Student: The target is a glutaredoxin domain-containing protein: MAEYHLEIYTRPTCSDCQDLKNFLEEHQIPHKQYDLAKQPEKEKELKKITGNRIVPGIVFSRSSMLGLRKKVKSMTGFEQNKKEFKKLLEVS

The starting nanobody is: QVQLVESGGGLVQAGGSLRLSCAASGFISRILQNAWYRQAPGKEREWVAAISSRDGSTRYADSVKGRFTISRDNAKNTVYLQMNSLKPEDTAVYYCNVALPLSPYTWTFYWGQGTQVTVSA

Backbone model:
């Protein structure tokens, strides 16, 4: 059975990040948030994943029964990717 | 664990109607979403419709909009798919699906066994 993970990288002053958080709360989507103001070390990880430091960073992954997590998709920005993001969540 | 049982499939002439049911049983703490998928022979499984647990909002694939209606009876833990104006292209095995949280950060999907719908010309 596959286990799905959503991780978001945000900053407190980011309006697109707030829109993303509101969307996830509205649809009750489980997720892990990394606030880069509180966890600045996560900015290096974001850059490795998406190639930049722009927020929100959005990372979909799936883990197998063996516990290995594999990235399925990463995105920079919520509003510009909203259609694709909904499709990945199977929320149309 | 959660068990899903689909019913209501069968053979129907084009233009006809069928109502599919998906009854959920077992340990159900919180369902995030109920959905229907279908798989025709030789094709990949495709999403058909979904209904949100939070607000009851519904969503449909373009190919079924205006013809199919998803609904849920919370008292019975049952989801329905009313299929009207059926076409031969709707012939498929129909699967119901639930999305369930596994942790505060993760979720999984449970699937039913499927029910066959066959639409003759």
């Amino acid at each position: 059975m596959a286990e799905y993970h959503l991780e978001i990288y945000t900053r407190p002053t980011c309006s697109d990040c707030q829109d993303l958080k509101n969307f996830l709360e509205e649809h009750q989507i489980p997720h892990k948030q990394y606030d880069l103001a509180k966890q600045p070390e996560k900015e290096k990880e974001l850059k490795k994943i998406t190639g930049n430091r722009i927020v929100p960073g959005i990372v979909f992954s799936r883990s197998s029964m063996l516990g290995l997590r594999k990235k399925v998709k990463s995105m920079t920005g919520f509003e510009q990717n909203k259609k694709e993001f909904k499709k990945l969540l199977e929320v149309s | 664990q959660v068990q899903l049982v689909e019913s209501g499939g069968g053979l129907v002439q084009a233009g006809g109607s069928l109502r599919l049911s998906c009854a959920a049983s077992g340990f159900i703490s919180r369902i995030l979403q109920n959905a229907w998928y279908r798989q025709a022979p030789g094709k990949e499984r495709e999403w058909v419709a979904a209904i949100s647990s939070r607000d009851g909002s519904t969503r449909y694939a373009d190919s079924v909009k205006g013809r199919f209606t998803i609904s849920r009876d919370n008292a019975k833990n049952t989801v329905y798919l009313q299929m009207n104006s059926l076409k031969p292209e709707d012939t498929a095995v129909y699967y119901c699906n639930v999305a369930l949280p596994l942790s505060p950060y993760t979720w999984t999907f449970y699937w039913g066994q499927g029910t066959q719908v066959t639409v003759s010309a």

How does it sit?

Tutor: Mostly on CDR3. Numbering each chain sequentially, binder W107 pairs backbones with target strand residue Y4 and packs against target H5, L6, P30, F60 and L89. CDR1 and CDR2 reach target E26, Q28 and P30. All structures and outcomes here are computed estimates, not measurements.

Student: Each round mutates the parent, the best design so far. In CDR2, R54 hydrogen-bonds to target E26's backbone and touches Q28; in CDR3, S103 grazes target P30. How does R54W+S103Y look for binding?

Tutor: Very poor: predicted binding deteriorates sharply, and no reliable pose emerges. Two bulky rings may be hard to accommodate.

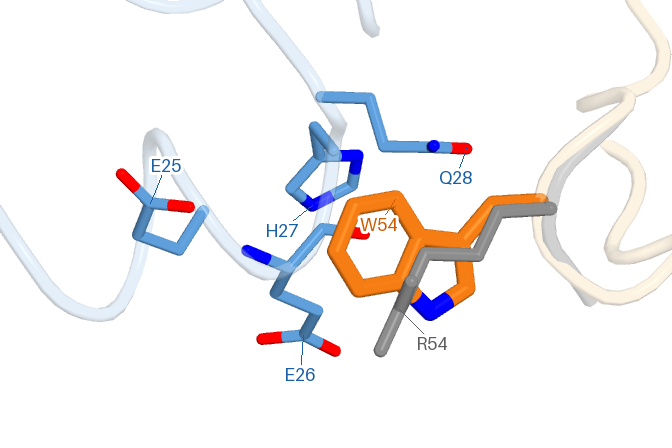
R54W laid onto the parent's pose near target E26 and Q28, with the old side chain gray, the new orange and target residues blue. Only one of the repeated predictions is pictured each time, with dashes for its possible hydrogen bonds; the discussion ignores those that don't recur across predictions.

Student: Say we engineer in R54I+F109R, where CDR3's F109 rests against target Y4. Gain, loss or no real change?

Tutor: A predicted gain, making this the parent. I54 meets target H27, while R109 keeps Y4 and hydrogen-bonds to the target's E90 and S92 backbones. Arginine's long stem and polar tip plausibly serve both jobs, though either mutation could be responsible.

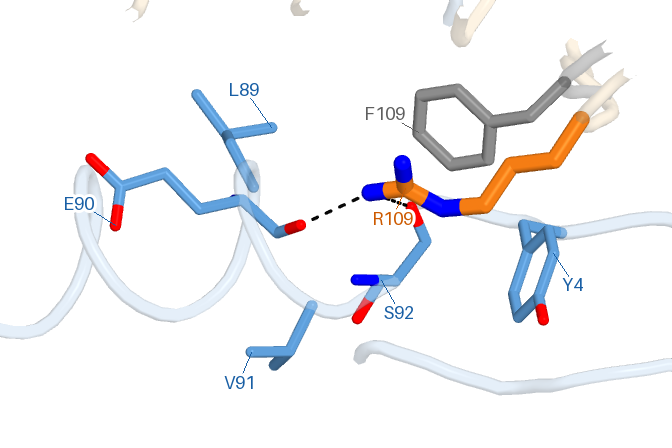
F109R beside target Y4, E90 and S92.

Student: P104 pairs backbones with target H31, and Y105 leans on target H31 and K32. Does P104D+Y105F favour binding?

Tutor: It strongly disfavours it in the model, leaving no dependable pose. Proline's rigidity may have been shaping CDR3.

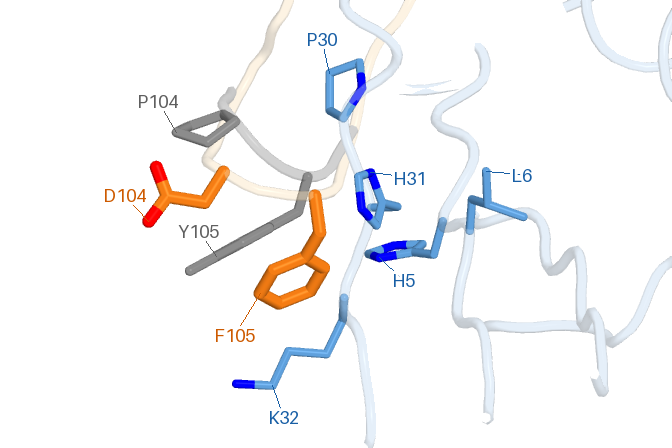
P104D+Y105F near target H31 and K32.

Student: L102 touches target E3, and W107 lies along target Y4 to L6. Would L102Y+W107Y bind better or worse than the parent?

Tutor: Far worse, by prediction, with no trustworthy placement. The contacts cannot tell us which tyrosine is responsible.

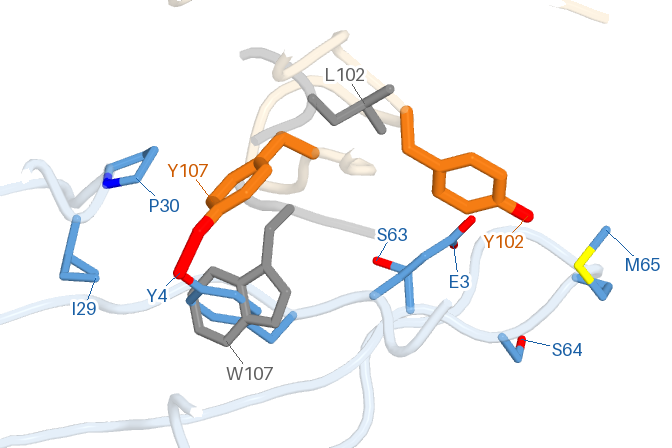
L102Y+W107Y near target E3, Y4 and P30.

Student: How does Y105V+T106A look? Y105 touches target H31 and K32; T106 hydrogen-bonds to target E3 and touches H5.

Tutor: Unremarkable, with predicted binding about unchanged. V105 retains both neighbours and adds a backbone bond to target H5; A106 keeps only H5. Neither the ring nor the E3 bond seems essential.

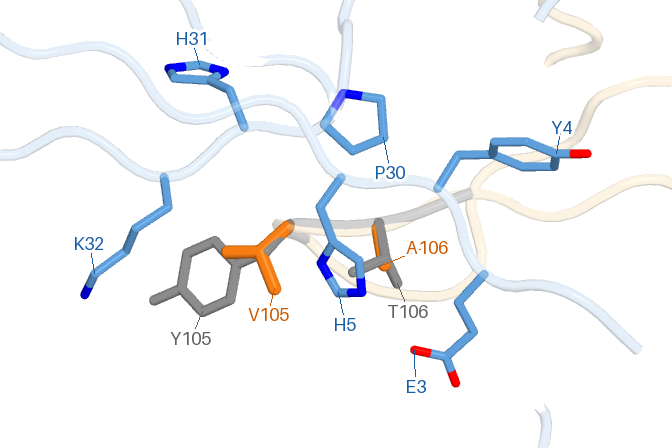
Y105V+T106A beside target E3, H5, H31 and K32.

Student: Suppose we make Q33G+T106W, replacing that threonine again and a CDR1 glutamine bonded to target E90's backbone. Gain or loss?

Tutor: A computed gain, and our next parent. The pose shifts, and W106 spreads across target E3, Y4, H5, S61, R62, S63 and K70. Binder framework residues Y37 and W47 now bond to target H27 and E26. The broad indole probably suits this strand surface, though G33, which only brushes target Q28, may help the repositioning.

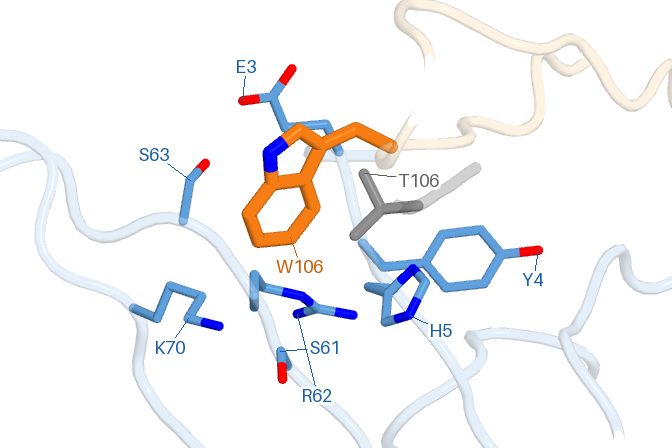
T106W against target H5, S61 and K70, with the old binder laid onto the new pose.

Student: R109 now touches target I29 and bonds to the target's M1 and L89 backbones. Is R109H favoured or disfavoured?

Tutor: Heavily disfavoured in the prediction, with no convincing pose. Histidine, shorter and mostly neutral, probably cannot bridge those partners.

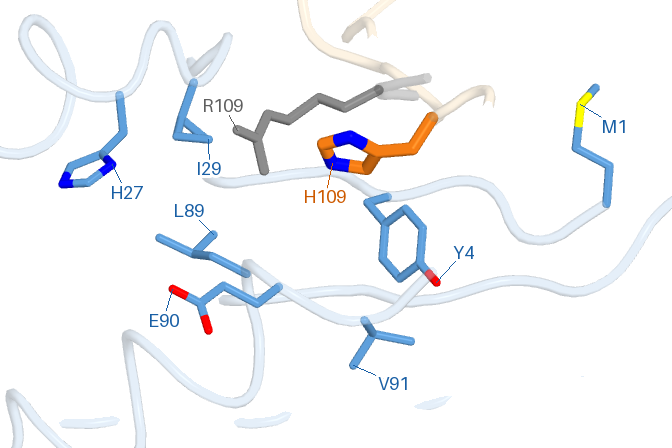
R109H near target M1, I29 and L89.

Student: CDR1's A35 hardly reaches target E26 and H27. If I ordered A35K, should I expect better or worse binding?

Tutor: Expect worse. K35 bonds to the target's E90 and V91 backbones, but the pose moves and binder Y37 and W47 lose their bonds. The new contacts apparently don't repay that loss.

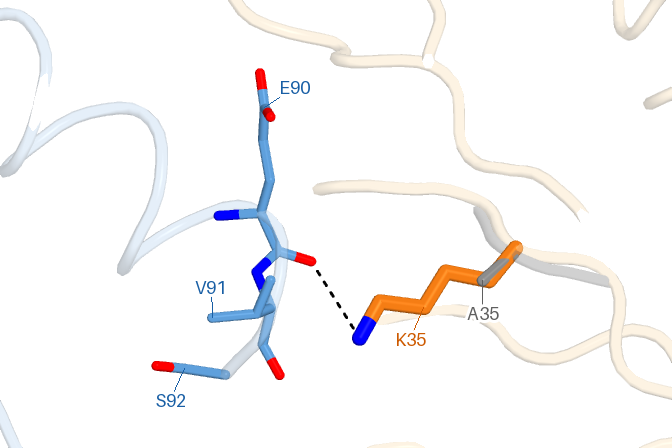
A35K near target E90 and V91, with the old binder laid onto the new pose.

Student: CDR1's N34 skims target Q28, while W107 pairs with target Y4 and touches H5, P30 and H31. How does N34M+W107A look?

Tutor: Predicted binding is about level, so the parent stays. M34 remains peripheral and A107 keeps only P30. However, the pose shifts, and binder S103 and Y105 bond to the target's Y4 and L6 backbones, which may compensate.

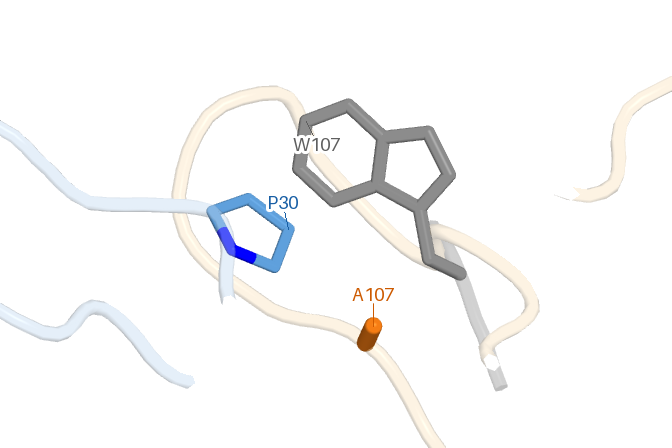
W107A beside target P30, with the old binder laid onto the new pose.

Student: Say we introduce I51N, at a CDR2 position just brushing target Q28. Any change?

Tutor: A predicted gain, so it becomes the parent. N51 still scarcely meets Q28, and binder R59 loses contact with target E26. The contacts don't explain the improvement.

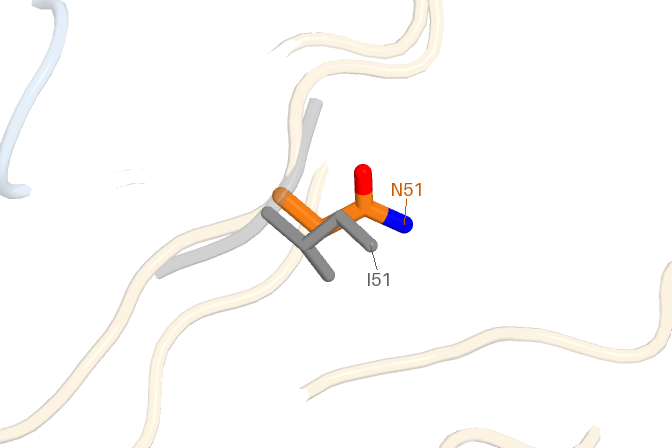
I51N, with no target residue close enough to draw.

Student: In CDR3, A99 sits against target P30, and Y105 bonds to target H5 and K70. Does A99N+Y105S favour binding?

Tutor: The model strongly disfavours it. N99 adds bonds to target Y4 and Q28, while S105 keeps only its backbone bond to H5. Asparagine may fit poorly against the nonpolar proline, but the mutations aren't separated.

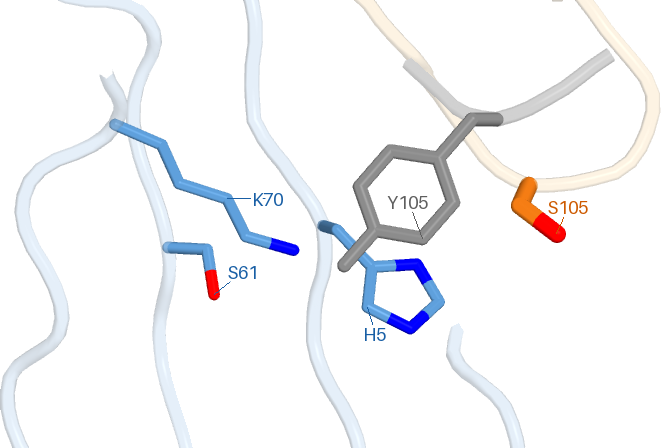
Y105S near target H5 and K70.

Student: S103 has no lasting target contact, and W107 still lines target Y4 to L6. Is S103G+W107A better or worse?

Tutor: Far worse in the prediction, without a credible pose. W107A was tolerated earlier, when S103 bonded to the target. Perhaps glycine loosens the loop too much for that fallback, although the parent differs too.

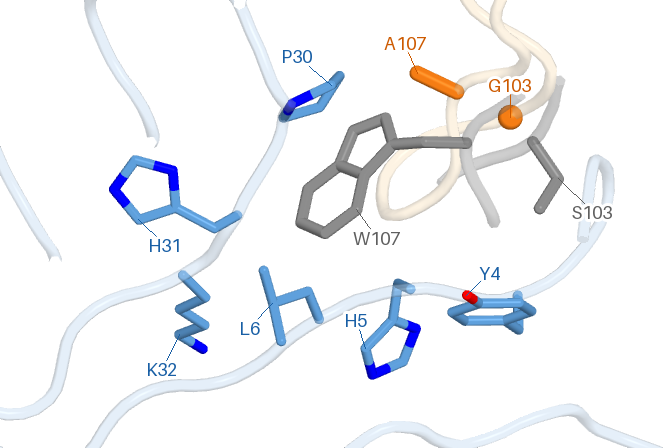
S103G+W107A near target Y4, H5 and P30.

Student: How about Y105G+T108R? Y105 engages target H5 and K70, and T108 bonds to target M1's backbone.

Tutor: Predicted binding barely moves; the parent stays. G105 preserves the backbone bond to H5, and R108 bonds to the target's M1 and A2 backbones. Position 105 may work mainly through its backbone, which casts suspicion on A99N earlier, unless R108 compensates here.

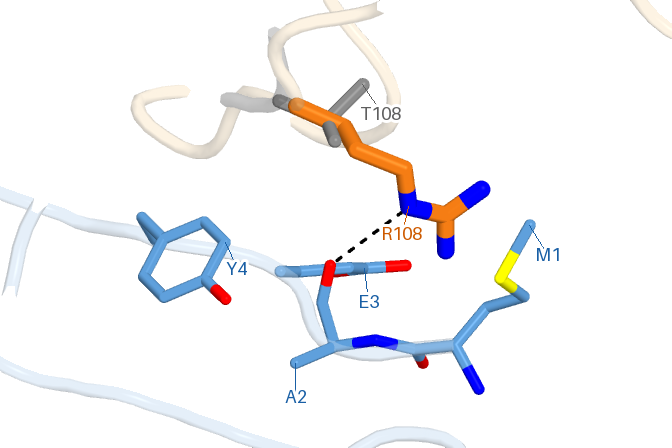
T108R beside target M1 and A2.

Student: CDR2's S52 grazes target Q28, while R109 touches target M1, Y4 and I29 and bonds to L89. Gain or loss with S52N+R109G?

Tutor: A large predicted loss, with no settled pose. As with histidine, losing arginine's reach is the likely cause, though S52N may contribute.

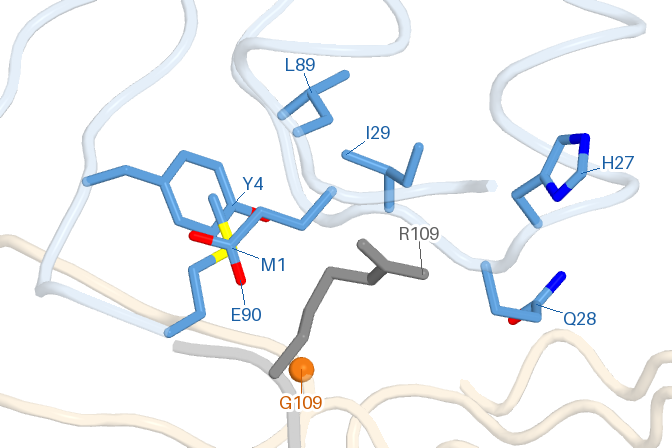
R109G laid onto the parent's pose near target Y4, I29 and L89.

Student: W106 covers the target's strand surface, and T108 bonds to target M1. Does W106T+T108R favour binding?

Tutor: It strongly disfavours modelled binding. T106 touches only target Y4, and R108 merely rests on M1. Since T108R was tolerated alongside Y105G, the missing indole is the likelier cause.

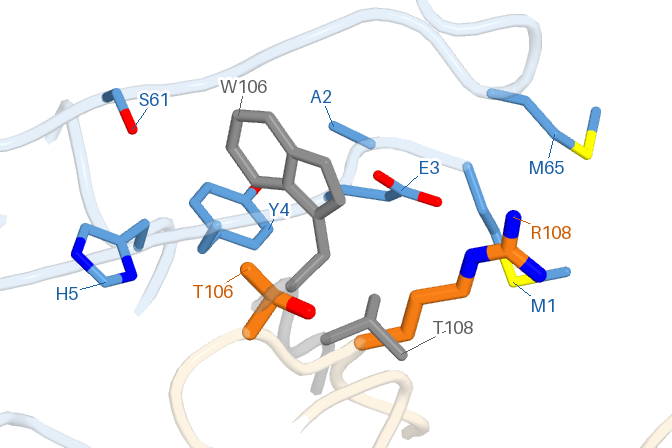
W106T+T108R near target M1, Y4, H5 and S61.

Student: In CDR1, L32 rests on target P30; S52 still skims target Q28. Would L32H+S52P bind better or worse?

Tutor: Far worse, as computed. Both contacts persist, though binder R109 loses target I29. Proline might distort CDR2, or histidine might suit P30 less than leucine, but the contacts leave this unresolved.

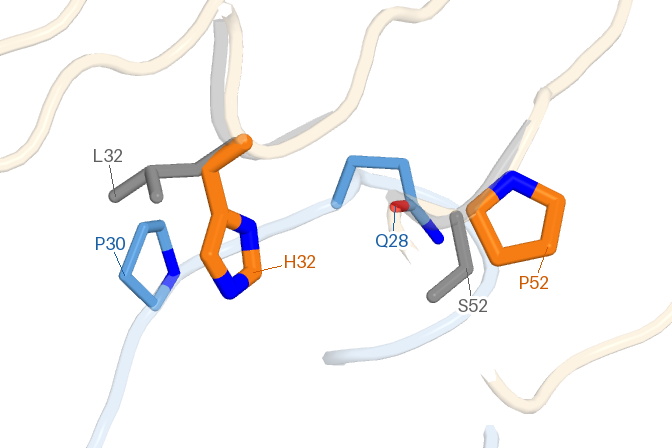
L32H+S52P beside target Q28 and P30.

Student: Which design is best overall?

Tutor: The one carrying R54I+F109R, Q33G+T106W and I51N, with a confidently modelled interface and far better predicted binding than the start: QVQLVESGGGLVQAGGSLRLSCAASGFISRILGNAWYRQAPGKEREWVAANSSIDGSTRYADSVKGRFTISRDNAKNTVYLQMNSLKPEDTAVYYCNVALPLSPYWWTRYWGQGTQVTVSA

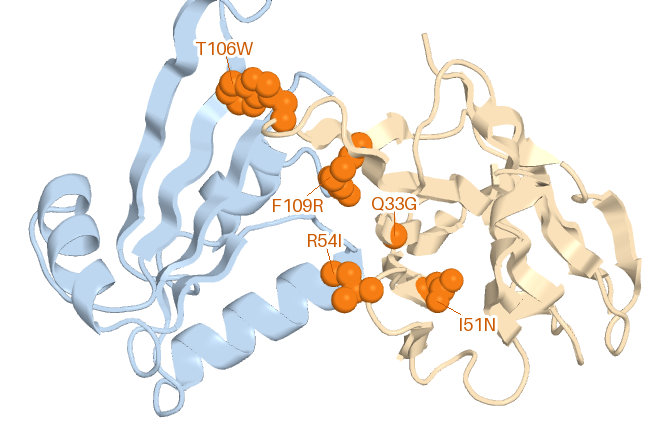
The final complex, target pale blue and binder pale orange, with side chains that differ from the start as orange spheres.

Student: So what does this target want?

Tutor: The predictions favour a CDR3 whose backbone bonds to target Y4 and H5, with a broad tryptophan at 106 covering the strands and a long arginine at 109 reaching target L89's backbone. Tryptophan at 107 packs widely but is sometimes replaceable, and 105 and 108 can tolerate change. Binder Y37, W47 and R59 supply polar contacts to target H27, E26 and E25, the last a salt bridge, and asparagine is preferred at 51.

The predictions argue against shortening 106 or 109 and against lysine at 35. More tentatively, they favour keeping proline at 104 and nonpolar side chains at 32 and 99, against target P30.